Shaping a nanobody against glycerol-3-phosphate cytidylyltransferase

The target is glycerol-3-phosphate cytidylyltransferase, or possibly one domain of it. The site combines a helical face with neighbouring strands and loops, mixing greasy side chains with charged ones. Every structure and binding outcome here comes from computation, and none has been measured.

Target sequence: MNQKPDFDVLIDDKALNAVQWREDNCLKKKIGFVASCFDLLHAGHCMMLQDAKTKCGYLVAALQTDPTLDRPKSKNKPIQALDERFLVLESNKYVDEIVIYKTEEELLNLIKDIKPDVRILGDEYENKDYMGKGLEKEVHFHKRSTHNWSTTNLRKRIFEAELET

Starting nanobody: QVQLQESGGGLVQPGGSLRLSCAASGSGVLITNTGWYRQAPGKQREQVATIYKQGNLVYADSVKGRFTISRDNAKNTVYLQMNSLKPEDTAVYYCNAQYIDERSEYLDSWGQGTQVTVSS

Co-folded model of the target and the binder:
Amino acid sequence: MNQKPDFDVLIDDKALNAVQWREDNCLKKKIGFVASCFDLLHAGHCMMLQDAKTKCGYLVAALQTDPTLDRPKSKNKPIQALDERFLVLESNKYVDEIVIYKTEEELLNLIKDIKPDVRILGDEYENKDYMGKGLEKEVHFHKRSTHNWSTTNLRKRIFEAELET
Amino acid sequence: QVQLQESGGGLVQPGGSLRLSCAASGSGVLITNTGWYRQAPGKQREQVATIYKQGNLVYADSVKGRFTISRDNAKNTVYLQMNSLKPEDTAVYYCNAQYIDERSEYLDSWGQGTQVTVSS
């Protein structure tokens, strides 16, 4: 007797996990790519991630370990440790995958390897050069200029609050 | 440091199945992903399958539908179920884990590798 019950052996691929279920229900998702230090993840980051997710079906967030490795004079070391930033970013409902990079060269290589369908950048890069320009199929500029939530502003607010003690 | 211990390789006929296991150990680390890579003689090492901490999965096109990666968090073990094996799947299979250590460095660890041979 070589016949099985009426339900096929469906369990061998559908019983594995929820991510496998998503792949079974989608032919091909647009891949979005956003890169940042994600230090002191705040409302501005969340708005950008939400906006990014409207442009893709699968959002890759590239987490920079330490921007001062390439930009020691113009960037600050992160306040939060890498594992803190990873865990906080992982908790954001719009992020599907996190990849970690150290240098701008590594970022370029990630973009070349992932080949994202849409790159998400802050609108300060509109009409400027940026790492990996031309390697993506399309670019979306998030309107950061319409809100004042930033890591720089948050640092200032914290500093000012500490001075009042 | 993350230590990886692989098992489950061997010799199998075409169309057969194998299940690889990769047990991870280490304290004070946050593993961000674990995956399987393979290297055939004279070839570059290639990604086979990766499972991320968030639960998302990545597969090489050549193994989609035949291989399944899964995780048992209670045992800190990642599995690769390999079905419908073909001679071209013959390779040394390596486990890799990427992690953040107690000093906030982003590192990886590799297993010793386990041989998978598919031949009649």
């Amino acid at each position: 007797m070589n016949q099985k019950p009426d339900f096929d052996v469906l369990i061998d691929d559908k019983a594995l996990n929820a991510v496998q279920w998503r792949e079974d229900n989608c032919l091909k998702k647009k891949i979005g790519f956003v890169a940042s230090c994600f230090d002191l993840l705040h409302a501005g980051h969340c708005m950008m991630l939400q906006d990014a997710k409207t442009k893709c079906g699968y959002l890759v967030a590239a987490l920079q370990t330490d921007p001062t490795l390439d930009r020691p004079k113009s960037k600050n070391k992160p306040i939060q440790a890498l594992d803190e930033r990873f865990l906080v970013l992982e908790s954001n409902k719009y992020v599907d995958e996190i990849v970690i990079y150290k240098t701008e060269e590594e970022l370029l290589n990630l973009i070349k390897d992932i080949k994202p369908d849409v790159r998400i950048l802050g609108d300060e890069y509109e009409n400027k050069d940026y790492m990996g320009k031309g390697l993506e199929k399309e670019v979306h500029f998030h309107k950061r200029s319409t809100h004042n939530w930033s890591t720089t502003n948050l640092r200032k607010r914290i500093f000012e609050a500490e001075l009042e003690t | 440091q993350v230590q990886l211990q692989e098992s489950g390789g061997g010799l199998v006929q075409p169309g057969g199945s194998l299940r690889l296991s990769c047990a991870a150990s280490g304290s004070g680390v946050l593993i961000t992903n674990t995956g399987w890579y393979r290297q055939a003689p004279g070839k570059q090492r290639e990604q086979v399958a990766t499972i991320y901490k968030q639960g998302n999965l990545v597969y090489a096109d050549s193994v989609k539908g035949r291989f399944t990666i899964s995780r048992d968090n209670a045992k800190n073990t990642v599995y690769l179920q390999m079905n419908s094996l073909k001679p071209e799947d013959t390779a040394v299979y390596y486990c890799n884990a990427q992690y953040i250590d107690e000093r906030s460095e982003y590192l990886d660890s590799w297993g010793q590798g386990t041989q998978v041979t598919v031949s009649s």

Numbering runs sequentially along each chain, without an antibody numbering scheme. At the start, binder L30 and T32 in CDR1 rest on target F86. In CDR2, K53 and Q54 meet target E90, and N56 hydrogen-bonds to target Y58. In CDR3, binder I100 lies against target L82, D83, F86 and I100, and binder Y106 also touches target I100. Each mutant is compared with the working design, the best so far. All swaps are in the binder.

Q: Should S104W be considered a downgrade from the working design?

A: Yes, a predicted downgrade. S104 in CDR3 only grazes target A81, L82 and D83, and with tryptophan there the binder finds no reliable placement. There may be too little room for so large a ring. The swap is dropped.

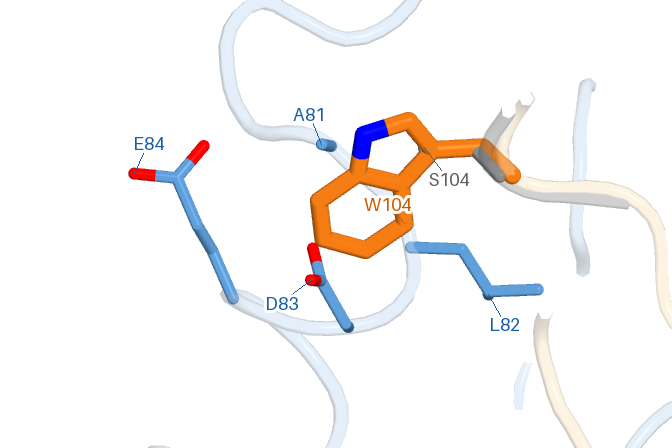
S104W laid onto the earlier pose, with the old side chain gray, the new one orange and target A81, L82, D83 and E84 blue. Dashes in these pictures mark polar contacts in a single prediction; the description keeps to bonds found in a majority of the models.

Q: Does G55R tend to improve or spoil binding?

A: In the prediction, it seems to do neither. The pose moves, but neither glycine nor arginine at this CDR2 position keeps steady contact with the target. Glycine stays.

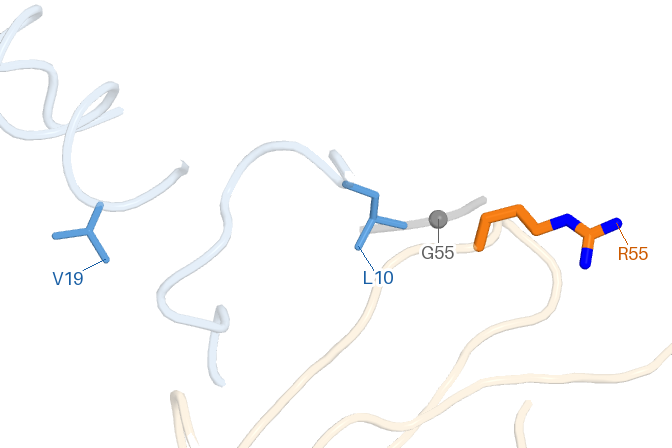
G55R, shown with target L10 and V19.

Q: What's the binding verdict on L30F+Y106M?

A: Unfavorable, with weaker predicted binding. L30 packs against target F86 and L87, and Y106 against target I100, whereas the mutant has no dependable pose. A bulkier residue in CDR1 or a lost ring in CDR3 could be responsible. Neither swap is kept.

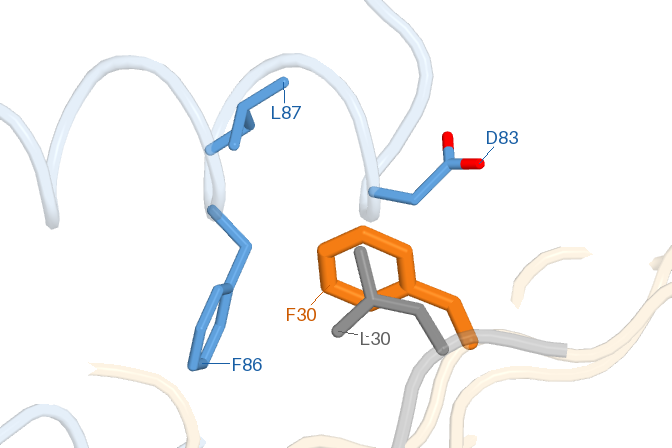
L30F, shown with target D83, F86 and L87.

Q: What does Q54R do to target engagement?

A: It probably strengthens it. Q54 in CDR2 only leans on target E90. In a shifted pose, R54 hydrogen-bonds to the backbone of target E90 and V95, packs along E90, D96 and E97, and bonds through its own backbone to E97.

Nearby, binder Y52 gains target V99, G55 gains a backbone hydrogen bond to target E97, and K53 trades packing on target E90 for F86. Arginine's reach and hydrogen-bond donors may help seat the whole loop against the target strand. Q54R joins the working design.

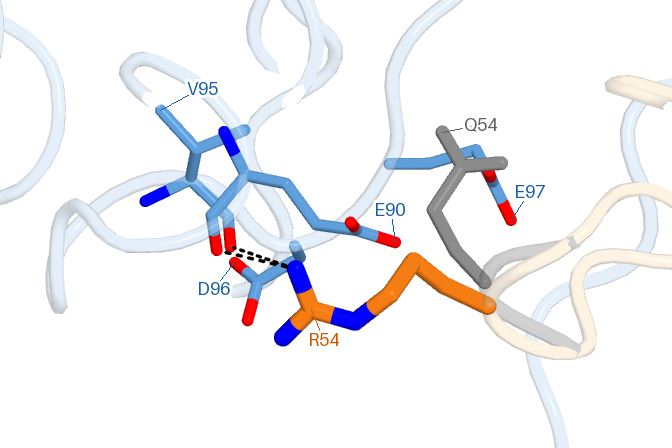
Q54R with the old binder laid onto the new pose, shown with target E90, V95, D96 and E97.

Q: Is L30I+Y106F a step down from the working design?

A: No, it is a predicted upgrade. I30 rests on target F86 just as leucine does. F106 retains the tyrosine's current packing on target L82, I100 and K102 and its backbone hydrogen bond to K102, and adds T65. The pose shifts, and binder R54 loses its bond to target V95. Both swaps are carried forward, though this mutant cannot divide the credit.

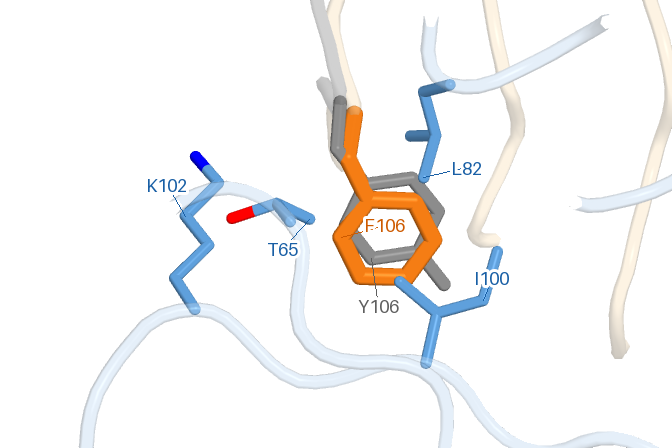
Y106F, shown with target T65, L82, I100 and K102.

Q: Does V58Y+F106W help or harm binding?

A: It is predicted to harm it badly. Binder V58 in CDR2 sits against target D113, and F106 lies among target T65, L82, I100 and K102. With both enlarged, no convincing pose emerges. Crowding at either spot is plausible, and both swaps are discarded.

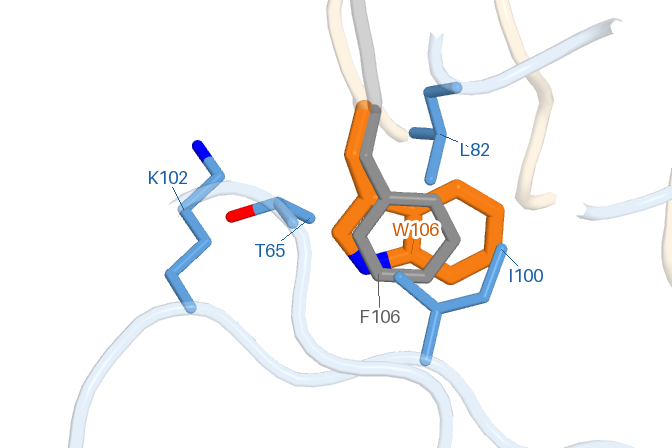
F106W, shown with target T65, L82, I100 and K102.

Q: What's the verdict on F106E?

A: Unfavorable: binding is expected to weaken. Glutamate forms a salt bridge with target K102 and still touches I100, but loses T65, L82 and the backbone hydrogen bond. The charge pair apparently cannot repay the loss of a ring on this partly greasy patch. F106 stays.

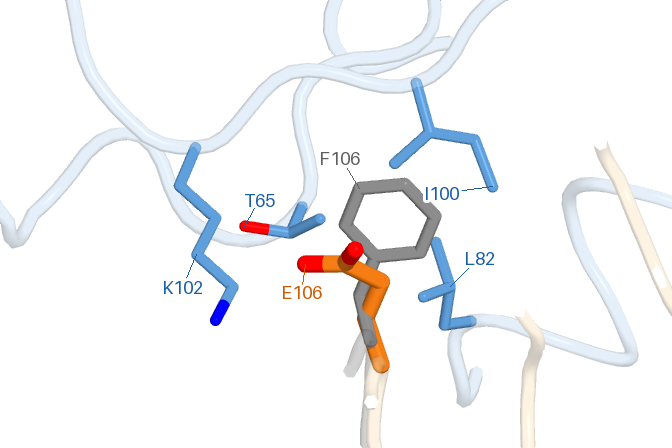
F106E, shown with target T65, L82, I100 and K102.

Q: What consequence should we expect from N56L?

A: Probably much stronger engagement. N56 in CDR2 packs against target Y58 and E97, with a backbone hydrogen bond to E97. Leucine keeps all this and, as the pose adjusts, reaches target I114. Replacing a polar amide with hydrocarbon likely suits the nonpolar surface of Y58 and I114, while the backbone bond needs no polar side chain. N56L enters the working design.

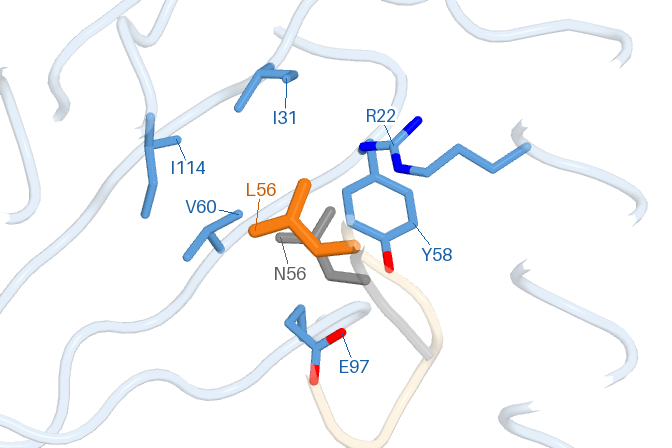
N56L, shown with target R22, I31, Y58, V60, E97 and I114.

Q: Should R54Y count as a downgrade?

A: No, it is essentially a lateral move in the prediction. R54 bonds to the backbone of target E90 and packs on D96 and E97. In a shifted pose, tyrosine hydrogen-bonds to E90, packs on E90 and E97, and adds a backbone bond to target Y58. Both have a backbone bond to E97. A large side chain that donates hydrogen bonds seems sufficient, even without charge. R54 stays.

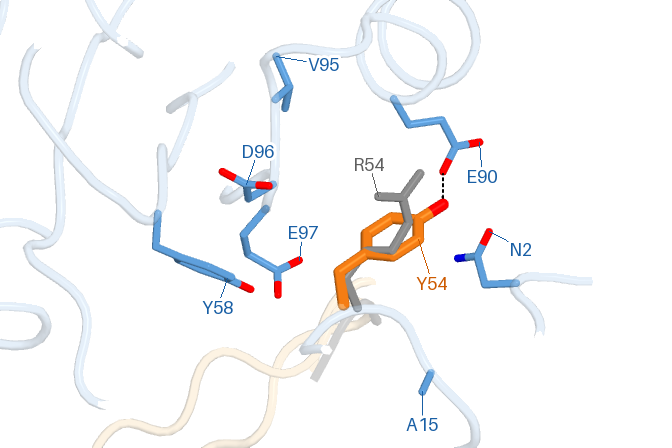
R54Y, shown with target Y58, E90, V95, D96 and E97.

Q: Does F106Y tend to improve or spoil binding?

A: Neither, by the prediction. Despite a pose shift, tyrosine makes the same contacts with target T65, L82, I100 and K102. The hydroxyl seems unimportant, which hints that the earlier paired gain owes more to L30I, although the background has since changed. F106 is retained.

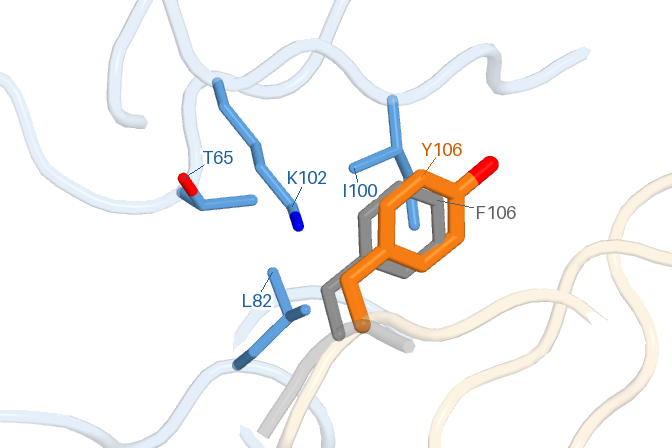
F106Y, shown with target T65, L82, I100 and K102.

Q: What's the binding verdict on S27W?

A: Indifferent, with no real change predicted. Neither residue at this CDR1 position holds a steady target contact. The pose moves and binder R54 gains a salt bridge with target E90, without evident benefit. S27 stays.

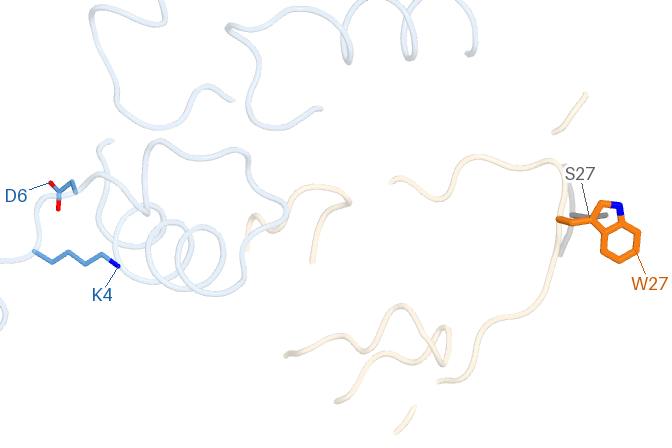
S27W, shown with target K4 and D6.

Q: How is I31L+L57R expected to affect engagement?

A: Probably no change. Binder positions 31 in CDR1 and 57 in CDR2 make no lasting target contact before or after, although the pose shifts. Sitting beside an interface residue does not put a side chain in the interface. Neither swap is adopted.

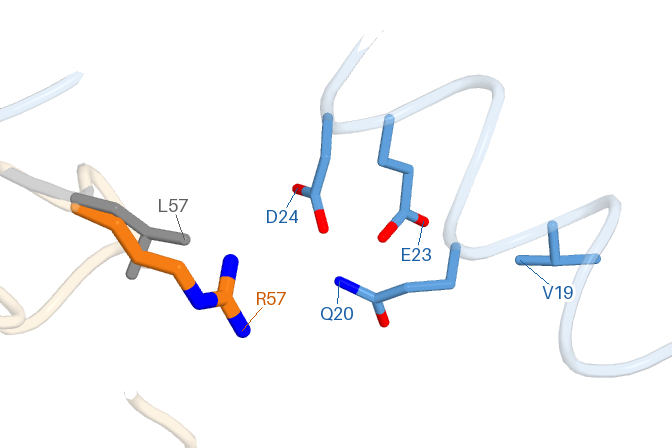
L57R, shown with target V19, Q20, E23 and D24.

Q: Is K53R+L56I a downgrade from the working design?

A: Yes, a predicted downgrade. R53 keeps lysine's packing on target F86 and salt bridge with E90, adding a backbone bond to E97. I56 holds target Y58 and E97 but touches V60 instead of I114. As the pose shifts, binder R54 exchanges its bond to the target E90 backbone for a salt bridge. Losing I114 is a plausible cause, but the swaps are not tested separately. Both are dropped.

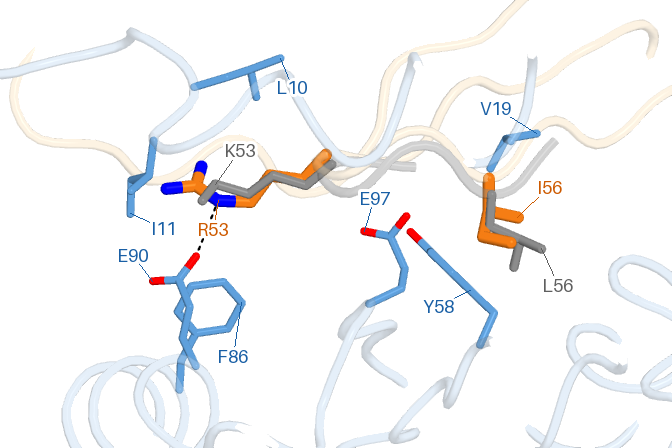
L56I and K53R, shown with target Y58, F86, E90 and E97.

Q: Does S27E+Y52D help or harm binding?

A: It is predicted to harm it severely. S27 has no steady contact, while Y52 in CDR2 lies on target E97 and V99. The mutant has no reliable pose. Y52D is the likelier culprit, since it removes a ring and puts negative charge near E97, but S27E cannot be cleared. Neither is kept.

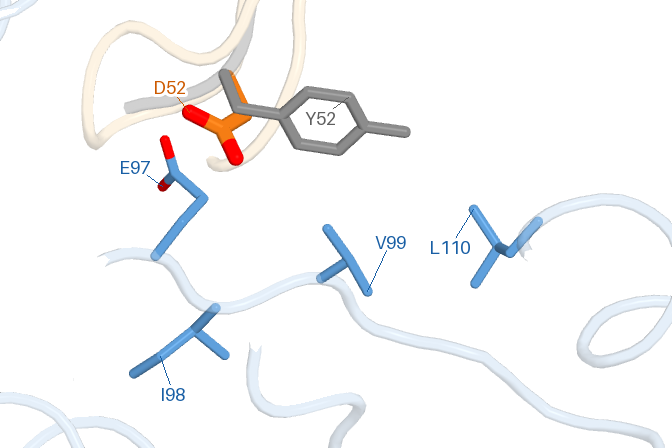
Y52D laid onto the earlier pose, shown with target E97, I98, V99 and L110.

Q: What's the verdict on G55E?

A: Indifferent: predicted binding hardly changes. Glutamate keeps glycine's backbone bond to target E97, adds a salt bridge with K29, and gains packing and a backbone bond with target Y58. In the shifted pose, binder K53 gains a backbone bond to target E97 and binder V58 reaches target I114. However, K53 leaves target F86, and R54 loses target D96 and the E90 backbone. Gains and losses may cancel. G55 stays.

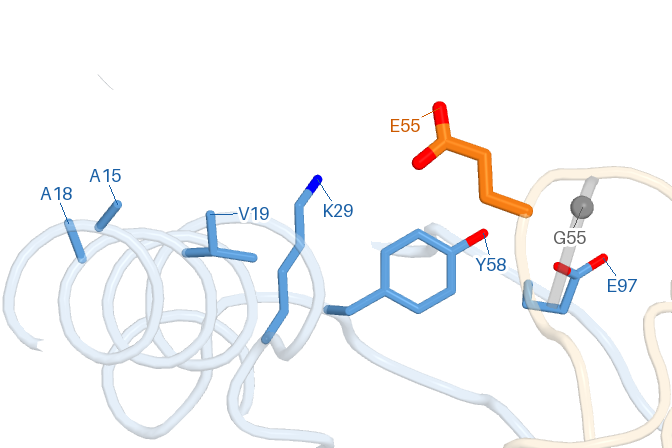
G55E, shown with target K29, Y58 and E97.

The best design overall carries L30I+Q54R+N56L+Y106F. Its modelled interface is confident, and its predicted binding is far better than the starting nanobody's.

Final sequence: QVQLQESGGGLVQPGGSLRLSCAASGSGVIITNTGWYRQAPGKQREQVATIYKRGLLVYADSVKGRFTISRDNAKNTVYLQMNSLKPEDTAVYYCNAQYIDERSEFLDSWGQGTQVTVSS

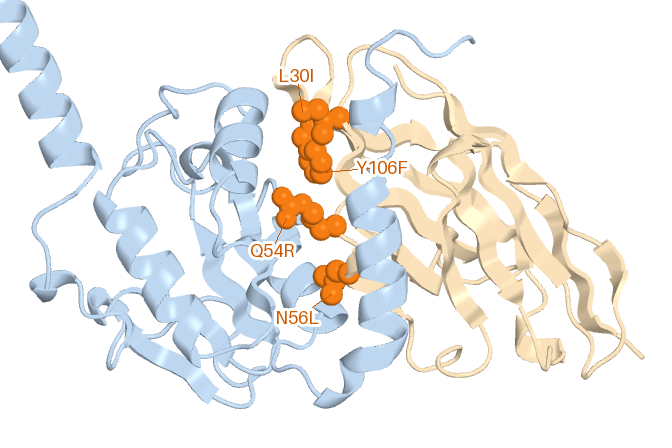
The whole final complex, with the target pale blue, the binder pale orange and side chains that differ from the start as orange spheres.

The predictions favor a CDR2 seated along target E97, held by backbone hydrogen bonds from binder positions 54 to 56. They favor leucine at 56, reaching target Y58 and I114, and arginine or tyrosine at 54, beside target E90. Binder Y52 covers target V99, and K53 pairs with target E90. On the helical face, binder I30, T32 and I100 gather around target F86, while the small, polar S104 hydrogen-bonds to target D83. Position 106 does best with phenylalanine or tyrosine against target L82, I100 and K102.

The predictions argue against tryptophan at 104 and glutamate at 106. The pairs L30F+Y106M, V58Y+F106W, K53R+L56I and S27E+Y52D also fare poorly, though blame within each is unresolved. Swaps at 27, 31, 55 and 57 bring no predicted gain, and an extra salt bridge is no guarantee of one. Above all, the predictions favor well-fitted nonpolar packing around an intact run of backbone hydrogen bonds.